# Side-chain swaps in a minibinder for phosphoribosylaminoimidazole-succinocarboxamide synthase

The target is phosphoribosylaminoimidazole-succinocarboxamide synthase.

Target sequence: MKQKKLLYTGKAKSVYHTDEKGTLIVEFRDDITAFDGGKKDTLKNKGSYNAGVSAFFFSYLEKNGVKTHFLEMQDESRMAVRELSMIPLEVIVRNYAAGSIVRNYPFKEGTPLKPPVIVIDYKDDSRHDPMLNDELIVALKLATPAELKKIKAIALKINTLLSGLLAKQGITLVDFKLEFGRQGTTIYLGDEISMDSMRLWDKKTGESLDKDVYRFNKGDVMATYNRVAARITKPQKPAAAKKKAPVSKKTVKRTR

Starting binder sequence: SQIEDFQRIFERRRRMVRRAREAYAAGTDNNLERRFKRVLRRLRRTIERAQRRFDAIDEGEDPELRETAEEIIVLLQFVVFMIEKELERVQAAR

In silico complex, binder last:
Amino acid sequence: MKQKKLLYTGKAKSVYHTDEKGTLIVEFRDDITAFDGGKKDTLKNKGSYNAGVSAFFFSYLEKNGVKTHFLEMQDESRMAVRELSMIPLEVIVRNYAAGSIVRNYPFKEGTPLKPPVIVIDYKDDSRHDPMLNDELIVALKLATPAELKKIKAIALKINTLLSGLLAKQGITLVDFKLEFGRQGTTIYLGDEISMDSMRLWDKKTGESLDKDVYRFNKGDVMATYNRVAARITKPQKPAAAKKKAPVSKKTVKRTR
Amino acid sequence: SQIEDFQRIFERRRRMVRRAREAYAAGTDNNLERRFKRVLRRLRRTIERAQRRFDAIDEGEDPELRETAEEIIVLLQFVVFMIEKELERVQAAR
Repeated sequence: MKQKKLLYTGKAKSVYHTDEKGTLIVEFRDDITAFDGGKKDTLKNKGSYNAGVSAFFFSYLEKNGVKTHFLEMQDESRMAVRELSMIPLEVIVRNYAAGSIVRNYPFKEGTPLKPPVIVIDYKDDSRHDPMLNDELIVALKLATPAELKKIKAIALKINTLLSGLLAKQGITLVDFKLEFGRQGTTIYLGDEISMDSMRLWDKKTGESLDKDVYRFNKGDVMATYNRVAARITKPQKPAAAKKKAPVSKKTVKRTR
Repeated sequence: SQIEDFQRIFERRRRMVRRAREAYAAGTDNNLERRFKRVLRRLRRTIERAQRRFDAIDEGEDPELRETAEEIIVLLQFVVFMIEKELERVQAAR
């Protein structure tokens, strides 16, 4: 597939048309931003880390029955994706209290949220992404009640899958942002899943392993992103099956 | 320097992958599955050698070299993942 003209450029990604119908190329740039663009920099290889991590997570989710826009990598920082009609919602799943929920509500940082809390914001930079409730989403015709139910169910499934995967690497998934789009009547996960869109804590030390390192000058953000990418891409050793002594029984007929 | 060695290893493997994809697109190599299996074998051996060099660097001895080596290993792992995904797609189309 061949990259064509620029369709859209955002804070950290550029999106291009292609020569293949119904596909786009997303370029993950090295730009990093925080505080609605009030802080921004360019960090070597940041785009490649986020693209690689996103492709890894999208592939894992697809193997587990979650539909994503991911098609293939064009190179280390360029992803070929399904063209979607994006739903202008930021769907945030929170397992622990951190960030805005601590600033705006009387939670202590680190408080477990059981069940997980879903917060949905209107993706509208000019209005600073205000929080939406379900009634506003429907009244604005951003999604139908049935679509919204599907989106929430998919978001919770993703949360379970990614929390489990990351926990095996000693990483706590604190919260993360999802964006969804339509192709026909089908809802697909779009955008990205990376250290720019997740809050991750080291389970042993409690250290931030995500964009909070950049936001709050907690250290070398690229070294942090490198460590997270390294932990995520290492092959997991199969859990050792407990060796059980053979139970001596008459031949068991095949039942499966 | 050892930093430059790691950077050269990564660039050489990037060129190898690019050339393999270009040869397929130009019709000079018609077996993408066999080609990518060979590329994956070389990438994995390269990662194994780079990992041994990284493991030989004491944690506090040379932090810049250690970070560069780890970066190159991660970027090579992403290249492996990219080729594995491509291979799965080719195999599924058969």

Every structure and binding outcome here is a computed prediction, not a measurement.

## Along the binder's third helix

Round 1. Is the binder swap E88Y predicted to help, hurt or make no difference?

Result: It hurts badly. In the starting design, Glu88 only grazes the target's Lys63, yet with tyrosine there the binder can no longer be placed reliably on the target. Losing a negative charge near that lysine may matter, but so faint a contact does not explain so large a drop.

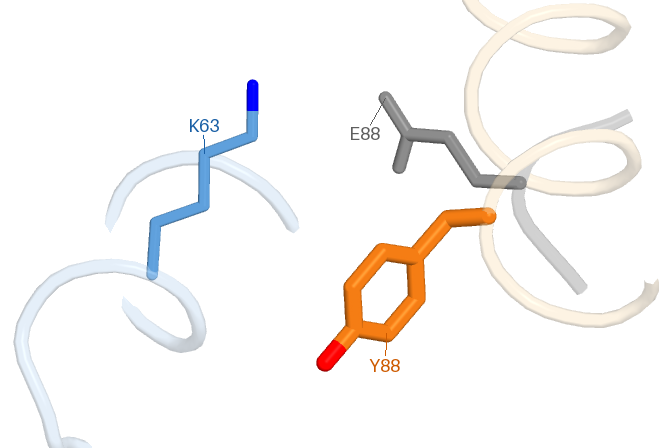
E88Y beside the target's Lys63, with the old side chain in gray, the new one in orange and target residues in blue. Dashes in these pictures mark polar contacts in a single prediction; only those that persist from model to model count as bonds in the text.

Round 2. Does F78Y raise predicted affinity?

Result: No, it lowers it sharply. The binder's Phe78 rests against the target's Tyr49, Gly52, Val53, Ala229 and Thr233, while the tyrosine variant has no dependable binding position. Tyrosine adds only a hydroxyl group, which suggests that this largely nonpolar patch lacks either room or a hydrogen-bond partner for it.

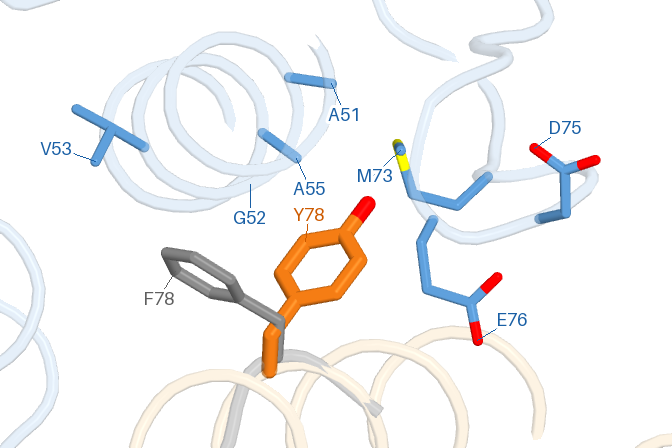
F78Y laid onto the earlier design's pose, with target residues including Gly52, Val53, Ala55 and Met73.

## Around the target's Met73 and Glu76

Round 3. Is predicted binding lost with R14K?

Result: No, it is preserved. Arg14, on the binder's first helix, forms a salt bridge with the target's Glu76. Lysine keeps that bridge and also lies against the glutamate, so either positive side chain seems to serve. A tie is not carried forward, and the starting design remains the running best.

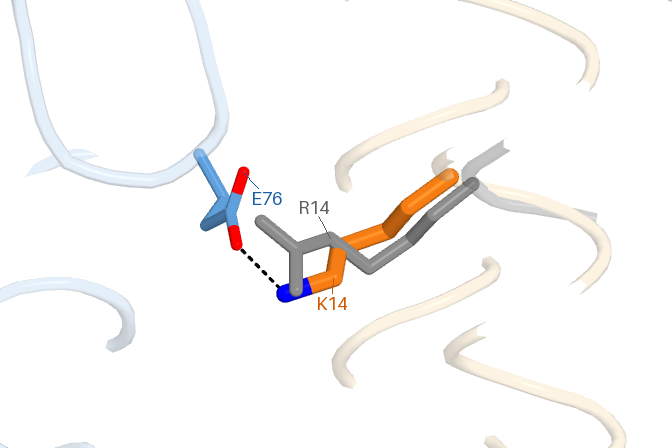
R14K next to the target's Glu76.

Round 4. How does M82A rate in the prediction: helpful, harmful or neutral?

Result: Neutral. The binder's Met82 leans on the target's Met73, and the much smaller alanine still reaches it. Nearby, binder residues Phe78 and Phe81 lose touch with the target's Tyr49 and Ala55, respectively. Methionine's length appears dispensable, but trimming it gains nothing, so it stays.

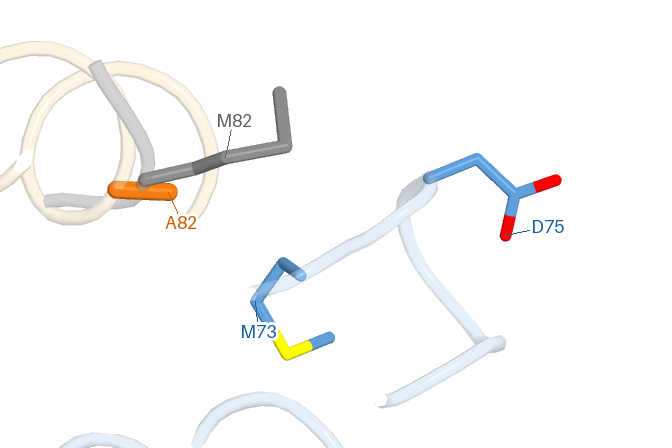
M82A with the target's Met73 and Asp75.

Round 5. Is R21L expected to increase affinity?

Result: No, predicted affinity falls. Arg21, on the binder's first helix, only brushes the target's Met73 and Gln74, and with leucine the modelled complex becomes uncertain. The swap trades a long, charged side chain for a shorter, oily one, but those light contacts do not reveal why it matters. Arginine is retained.

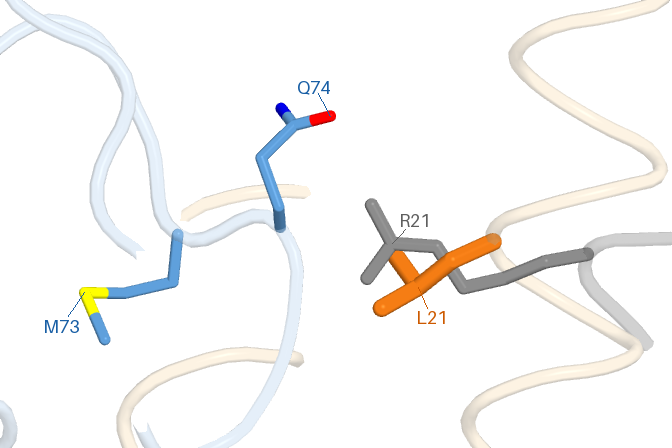
R21L near the target's Met73 and Gln74.

Round 6. Does L75R cost the design any predicted binding?

Result: No, it gains. Leu75, on the binder's third helix, makes only glancing contact with the target's Asn45, Ser48 and Tyr49. Arginine instead forms a salt bridge with the target's Glu76, and its reach and charge probably put an underused position to work. The L75R design becomes the running best.

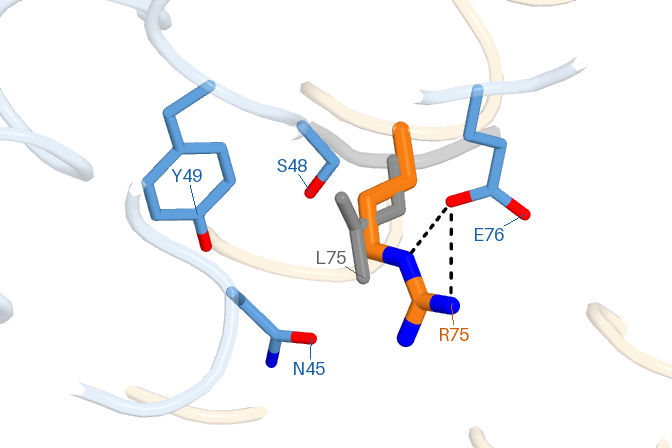
L75R among the target's Asn45, Ser48, Tyr49 and Glu76.

## The patch around the target's Val53 and Ala229

Round 7. Is F78Q computed to help, hurt or be neutral?

Result: It hurts a great deal. In the running best, Phe78 covers the target's Tyr49, Gly52, Val53 and Thr233. With flexible, polar glutamine in its place, no convincing complex emerges. Glutamine and tyrosine both bring a polar group to this spot, so the likeliest reading is that it favors a wholly nonpolar side chain.

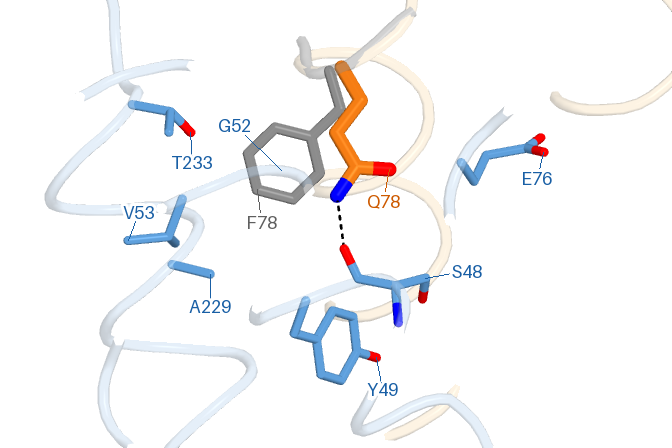
F78Q with target residues including Tyr49, Gly52, Val53 and Thr233.

Round 8. Do V74I and F78Y together improve predicted affinity?

Result: No, they reduce it steeply. Beforehand, the binder's Val74 sits against the target's Ala229 and Ala230, next to the patch under the binder's Phe78. Afterwards, the binder's placement is too doubtful to read contacts from. F78Y is damaging alone in round 2 and could account for the whole drop, so isoleucine's effect remains unknown.

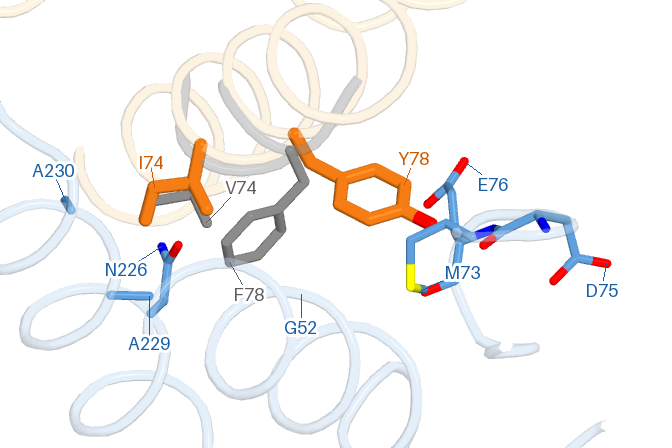
V74I and F78Y laid onto the earlier design's pose, with target residues including Gly52, Met73, Ala229 and Ala230.

Round 9. Is modelled binding lost with V74L?

Result: Yes, it declines severely. Valine at binder position 74 fits against the target's Ala229 and Ala230, whereas leucine leaves the binder without a trustworthy placement. Both are hydrophobic, which points to shape: leucine is longer and branches farther from the backbone, and may crowd the target's helix. The running best still carries only L75R.

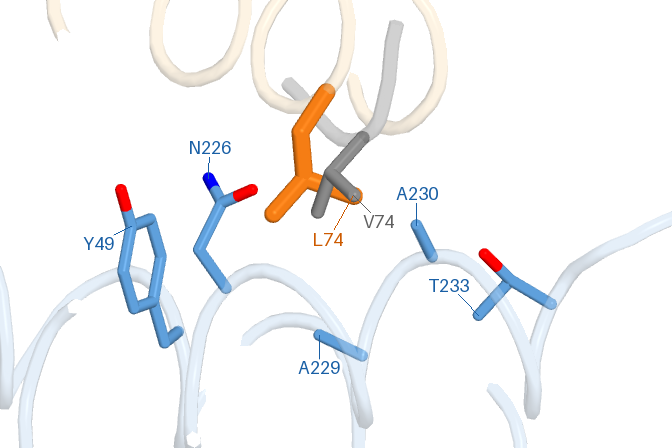
V74L with the target's Tyr49, Asn226, Ala229, Ala230 and Thr233.

## Facing the target's Glu72 and Phe56

Round 10. What is the prediction for E86L: helpful, harmful or neutral?

Result: Helpful. The binder's Glu86 holds a negative charge close to the target's Glu72, which is also negative. Leucine settles against that same residue, probably relieving repulsion while adding some packing. The binder's Glu67 loses a backbone hydrogen bond with the target's Asn226, but the design still comes out ahead, and E86L joins the running best.

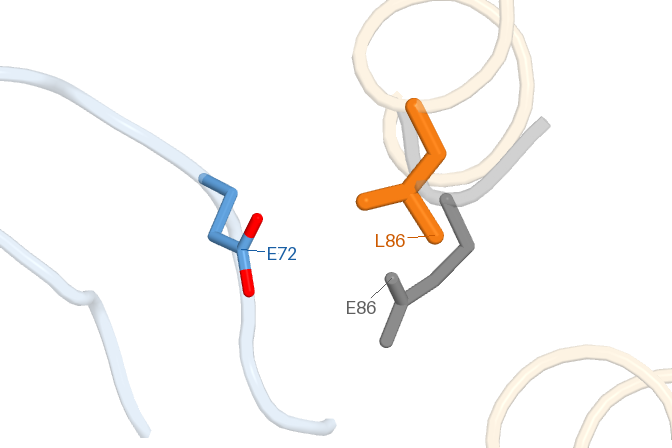
E86L beside the target's Glu72.

Round 11. Does F81V bring a gain in computed affinity?

Result: Yes, a large one. The binder's Phe81 contacts the target's Phe56 and Thr233, while valine nestles against the target's Ala55 and Phe56. The binder's Lys85 also picks up a contact with the target's Leu71. A plausible explanation is that the compact side chain lets the helix seat better than the bulky ring does. F81V is carried forward.

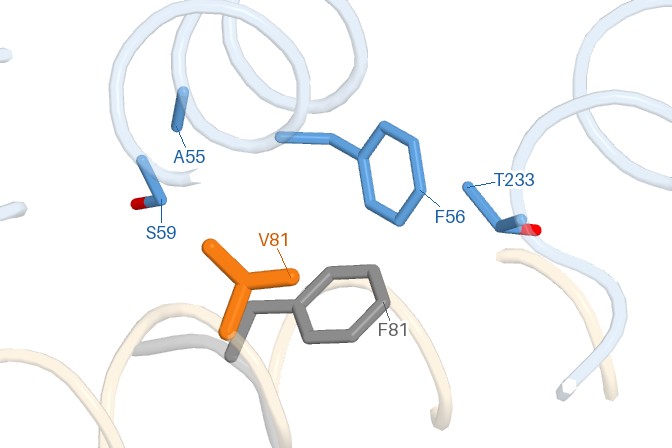
F81V with the target's Ala55, Phe56, Ser59 and Thr233.

## The polar edges of the interface

Round 12. Does predicted binding suffer with E71Q?

Result: No, it holds steady. The binder's Glu71 skims the target's Asn45, Tyr49 and Asn226, and uncharged glutamine skims just the last two. A salt bridge appears between the binder's Glu84 and the target's Lys63, with no clear overall benefit. The charge at position 71 seems unimportant, and the swap is set aside.

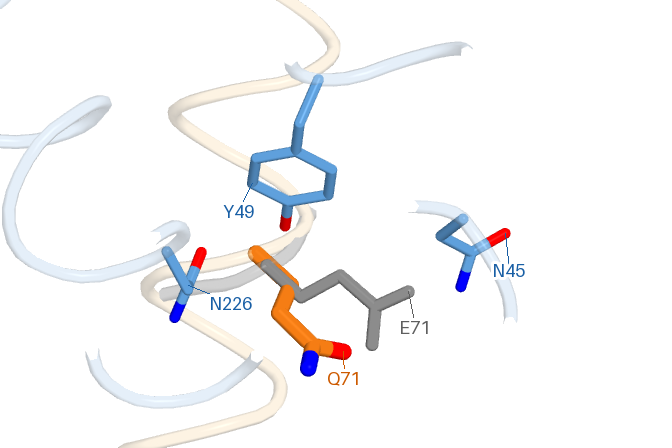
E71Q near the target's Asn45, Tyr49 and Asn226.

Round 13. Is R21V expected to help, hurt or change nothing?

Result: It changes little. In the running best, Arg21 forms a salt bridge with the target's Glu72, hydrogen-bonds to its Met73 backbone and lies against its Gln74. Valine keeps only a faint touch on Gln74. The contacts do not explain why this is tolerated when leucine in round 5 is not, though the surrounding design differs. Arg21 stays.

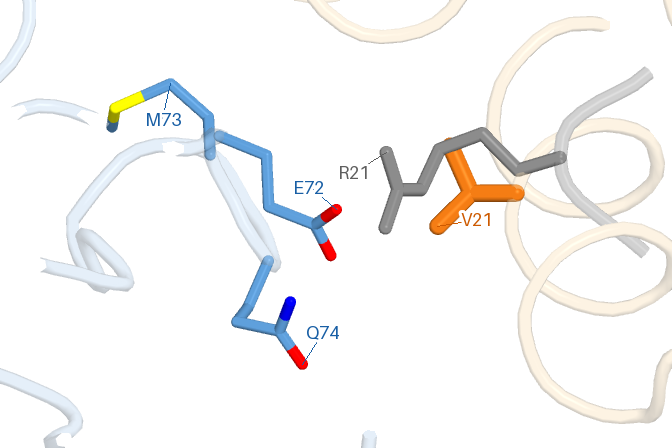
R21V with the target's Glu72, Met73 and Gln74.

Round 14. Does E71T strengthen predicted binding?

Result: No, it is about the same. Threonine replaces the loose contacts of the binder's Glu71 with a hydrogen bond to the target's Asn226. Such a bond may do little more than replace one with water, which would fit the tie. The running best is unchanged.

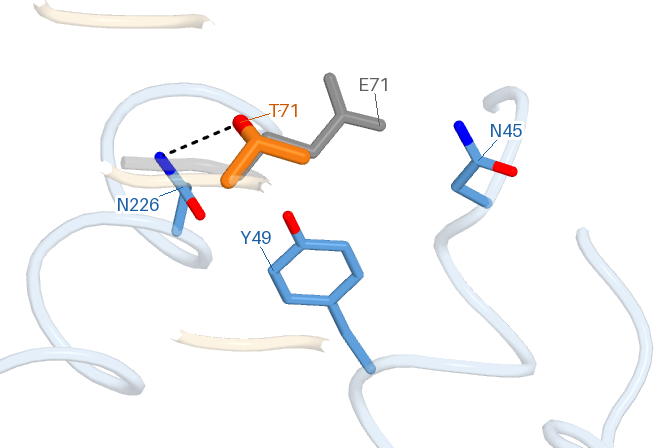
E71T alongside the target's Asn45, Tyr49 and Asn226.

Round 15. Is predicted binding lost when E70Q and Q77R are made together?

Result: No, it improves. The binder's Glu70 hydrogen-bonds to the target's Asn226 and touches its Arg227 and Ala230, while glutamine keeps only the Ala230 contact. At binder position 77, glutamine simply rests on the target's Thr233. Arginine keeps that contact, reaches the target's Lys234, and hydrogen-bonds to both Thr233 and the Ala230 backbone. The binder's Glu67 also regains its backbone hydrogen bond with Asn226.

Arginine may suit this end of a target helix, where backbone carbonyls tend to be available, but neither swap is tested alone, so the credit belongs to the pair. Both enter the running best.

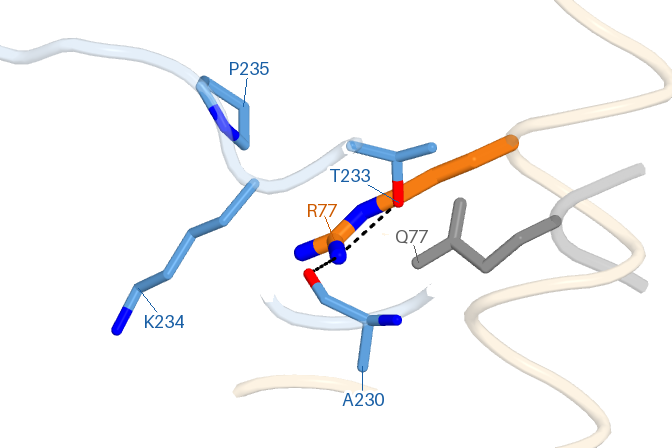
Q77R with the target's Ala230, Thr233, Lys234 and Pro235.

Round 16. How does R13A fare in the prediction: better, worse or level?

Result: Level. Neither arginine nor alanine at this position on the binder's first helix makes a lasting contact with the target, which fits the outcome. Two hydrogen bonds disappear elsewhere at no evident cost, from binder Arg21 to the target's Gln74 backbone and from binder Tyr24 to the target's Glu72. The swap is not kept.

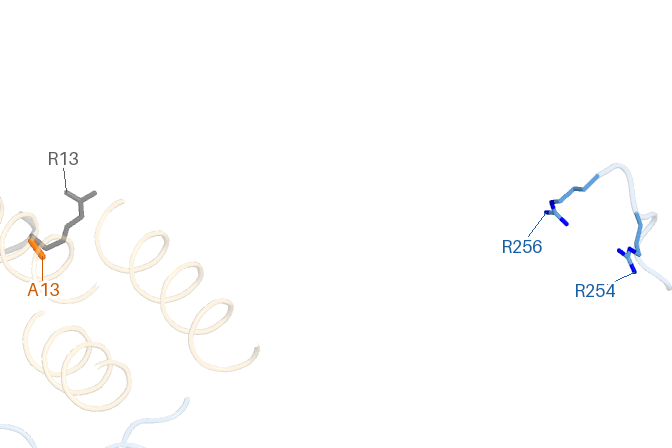
R13A shown with the target's Arg254 and Arg256.

Round 17. Does E71D increase modelled affinity?

Result: No, it is essentially unchanged. Where the binder's Glu71 lightly touches the target's Asn45, Tyr49 and Asn226, the shorter aspartate hydrogen-bonds to Tyr49. Meanwhile, Asn226 gains a hydrogen bond with the binder's Gln70 and loses the backbone one with the binder's Glu67. These polar exchanges seem to add up to little, and Glu71 stays.

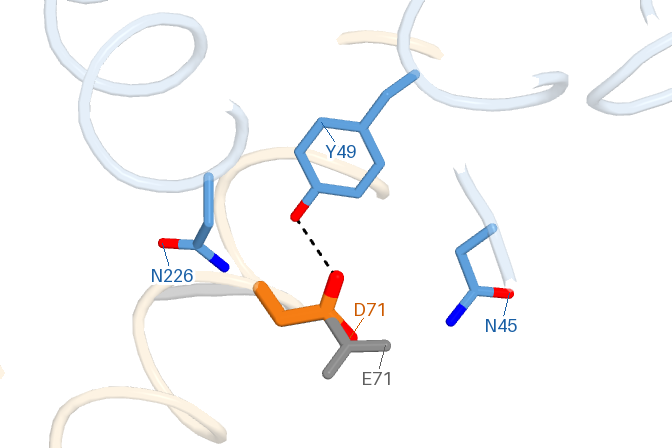
E71D with the target's Asn45, Tyr49 and Asn226.

## The whole interface

The best design overall comes from round 15 and carries E70Q, L75R, Q77R, F81V and E86L. It ranks far above the starting design in predicted binding, and its interface is modelled with confidence.

Final binder sequence: SQIEDFQRIFERRRRMVRRAREAYAAGTDNNLERRFKRVLRRLRRTIERAQRRFDAIDEGEDPELRETAQEIIVRLRFVVVMIEKLLERVQAAR

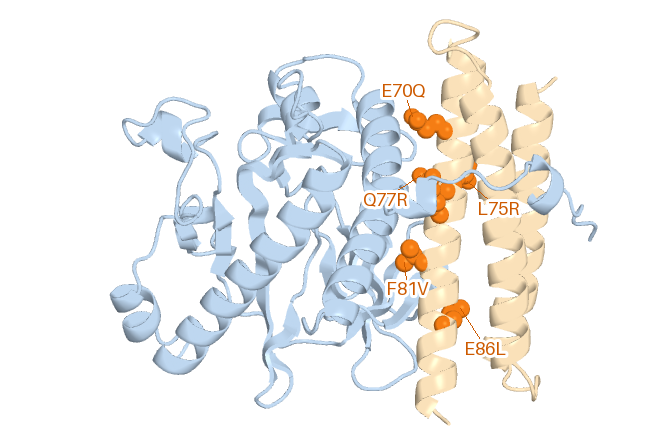
The whole final complex, with the target in pale blue, the binder in pale orange and the side chains that differ from the start as orange spheres.

## What this target wants from a binder

The predictions favor a closely fitted nonpolar stripe along the binder's third helix. That means valine at position 74 against the target's Tyr49, Ala229 and Ala230, phenylalanine at 78 over its Tyr49, Gly52, Val53 and Thr233, and compact valine at 81 against its Ala55 and Phe56.

Around that stripe, they favor side chains that complement the target's acidic residues. Binder Arg75 pairs with target Glu76, and uncharged binder Leu86 sits against target Glu72. The binder's Lys85 and Arg89 form salt bridges with the target's Glu62 and Glu72, respectively, although neither is tested by a swap. Near the target's Ala230 and Thr233, the preferred binder combination is Gln70 with Arg77.

Binder positions 13, 14, 71 and 82 tolerate the replacements tried, while position 21 gives mixed results. The choices to avoid, according to the predictions, are polar groups at 78, leucine at 74, a bulky ring at 81, a negative charge at 86 and tyrosine at 88.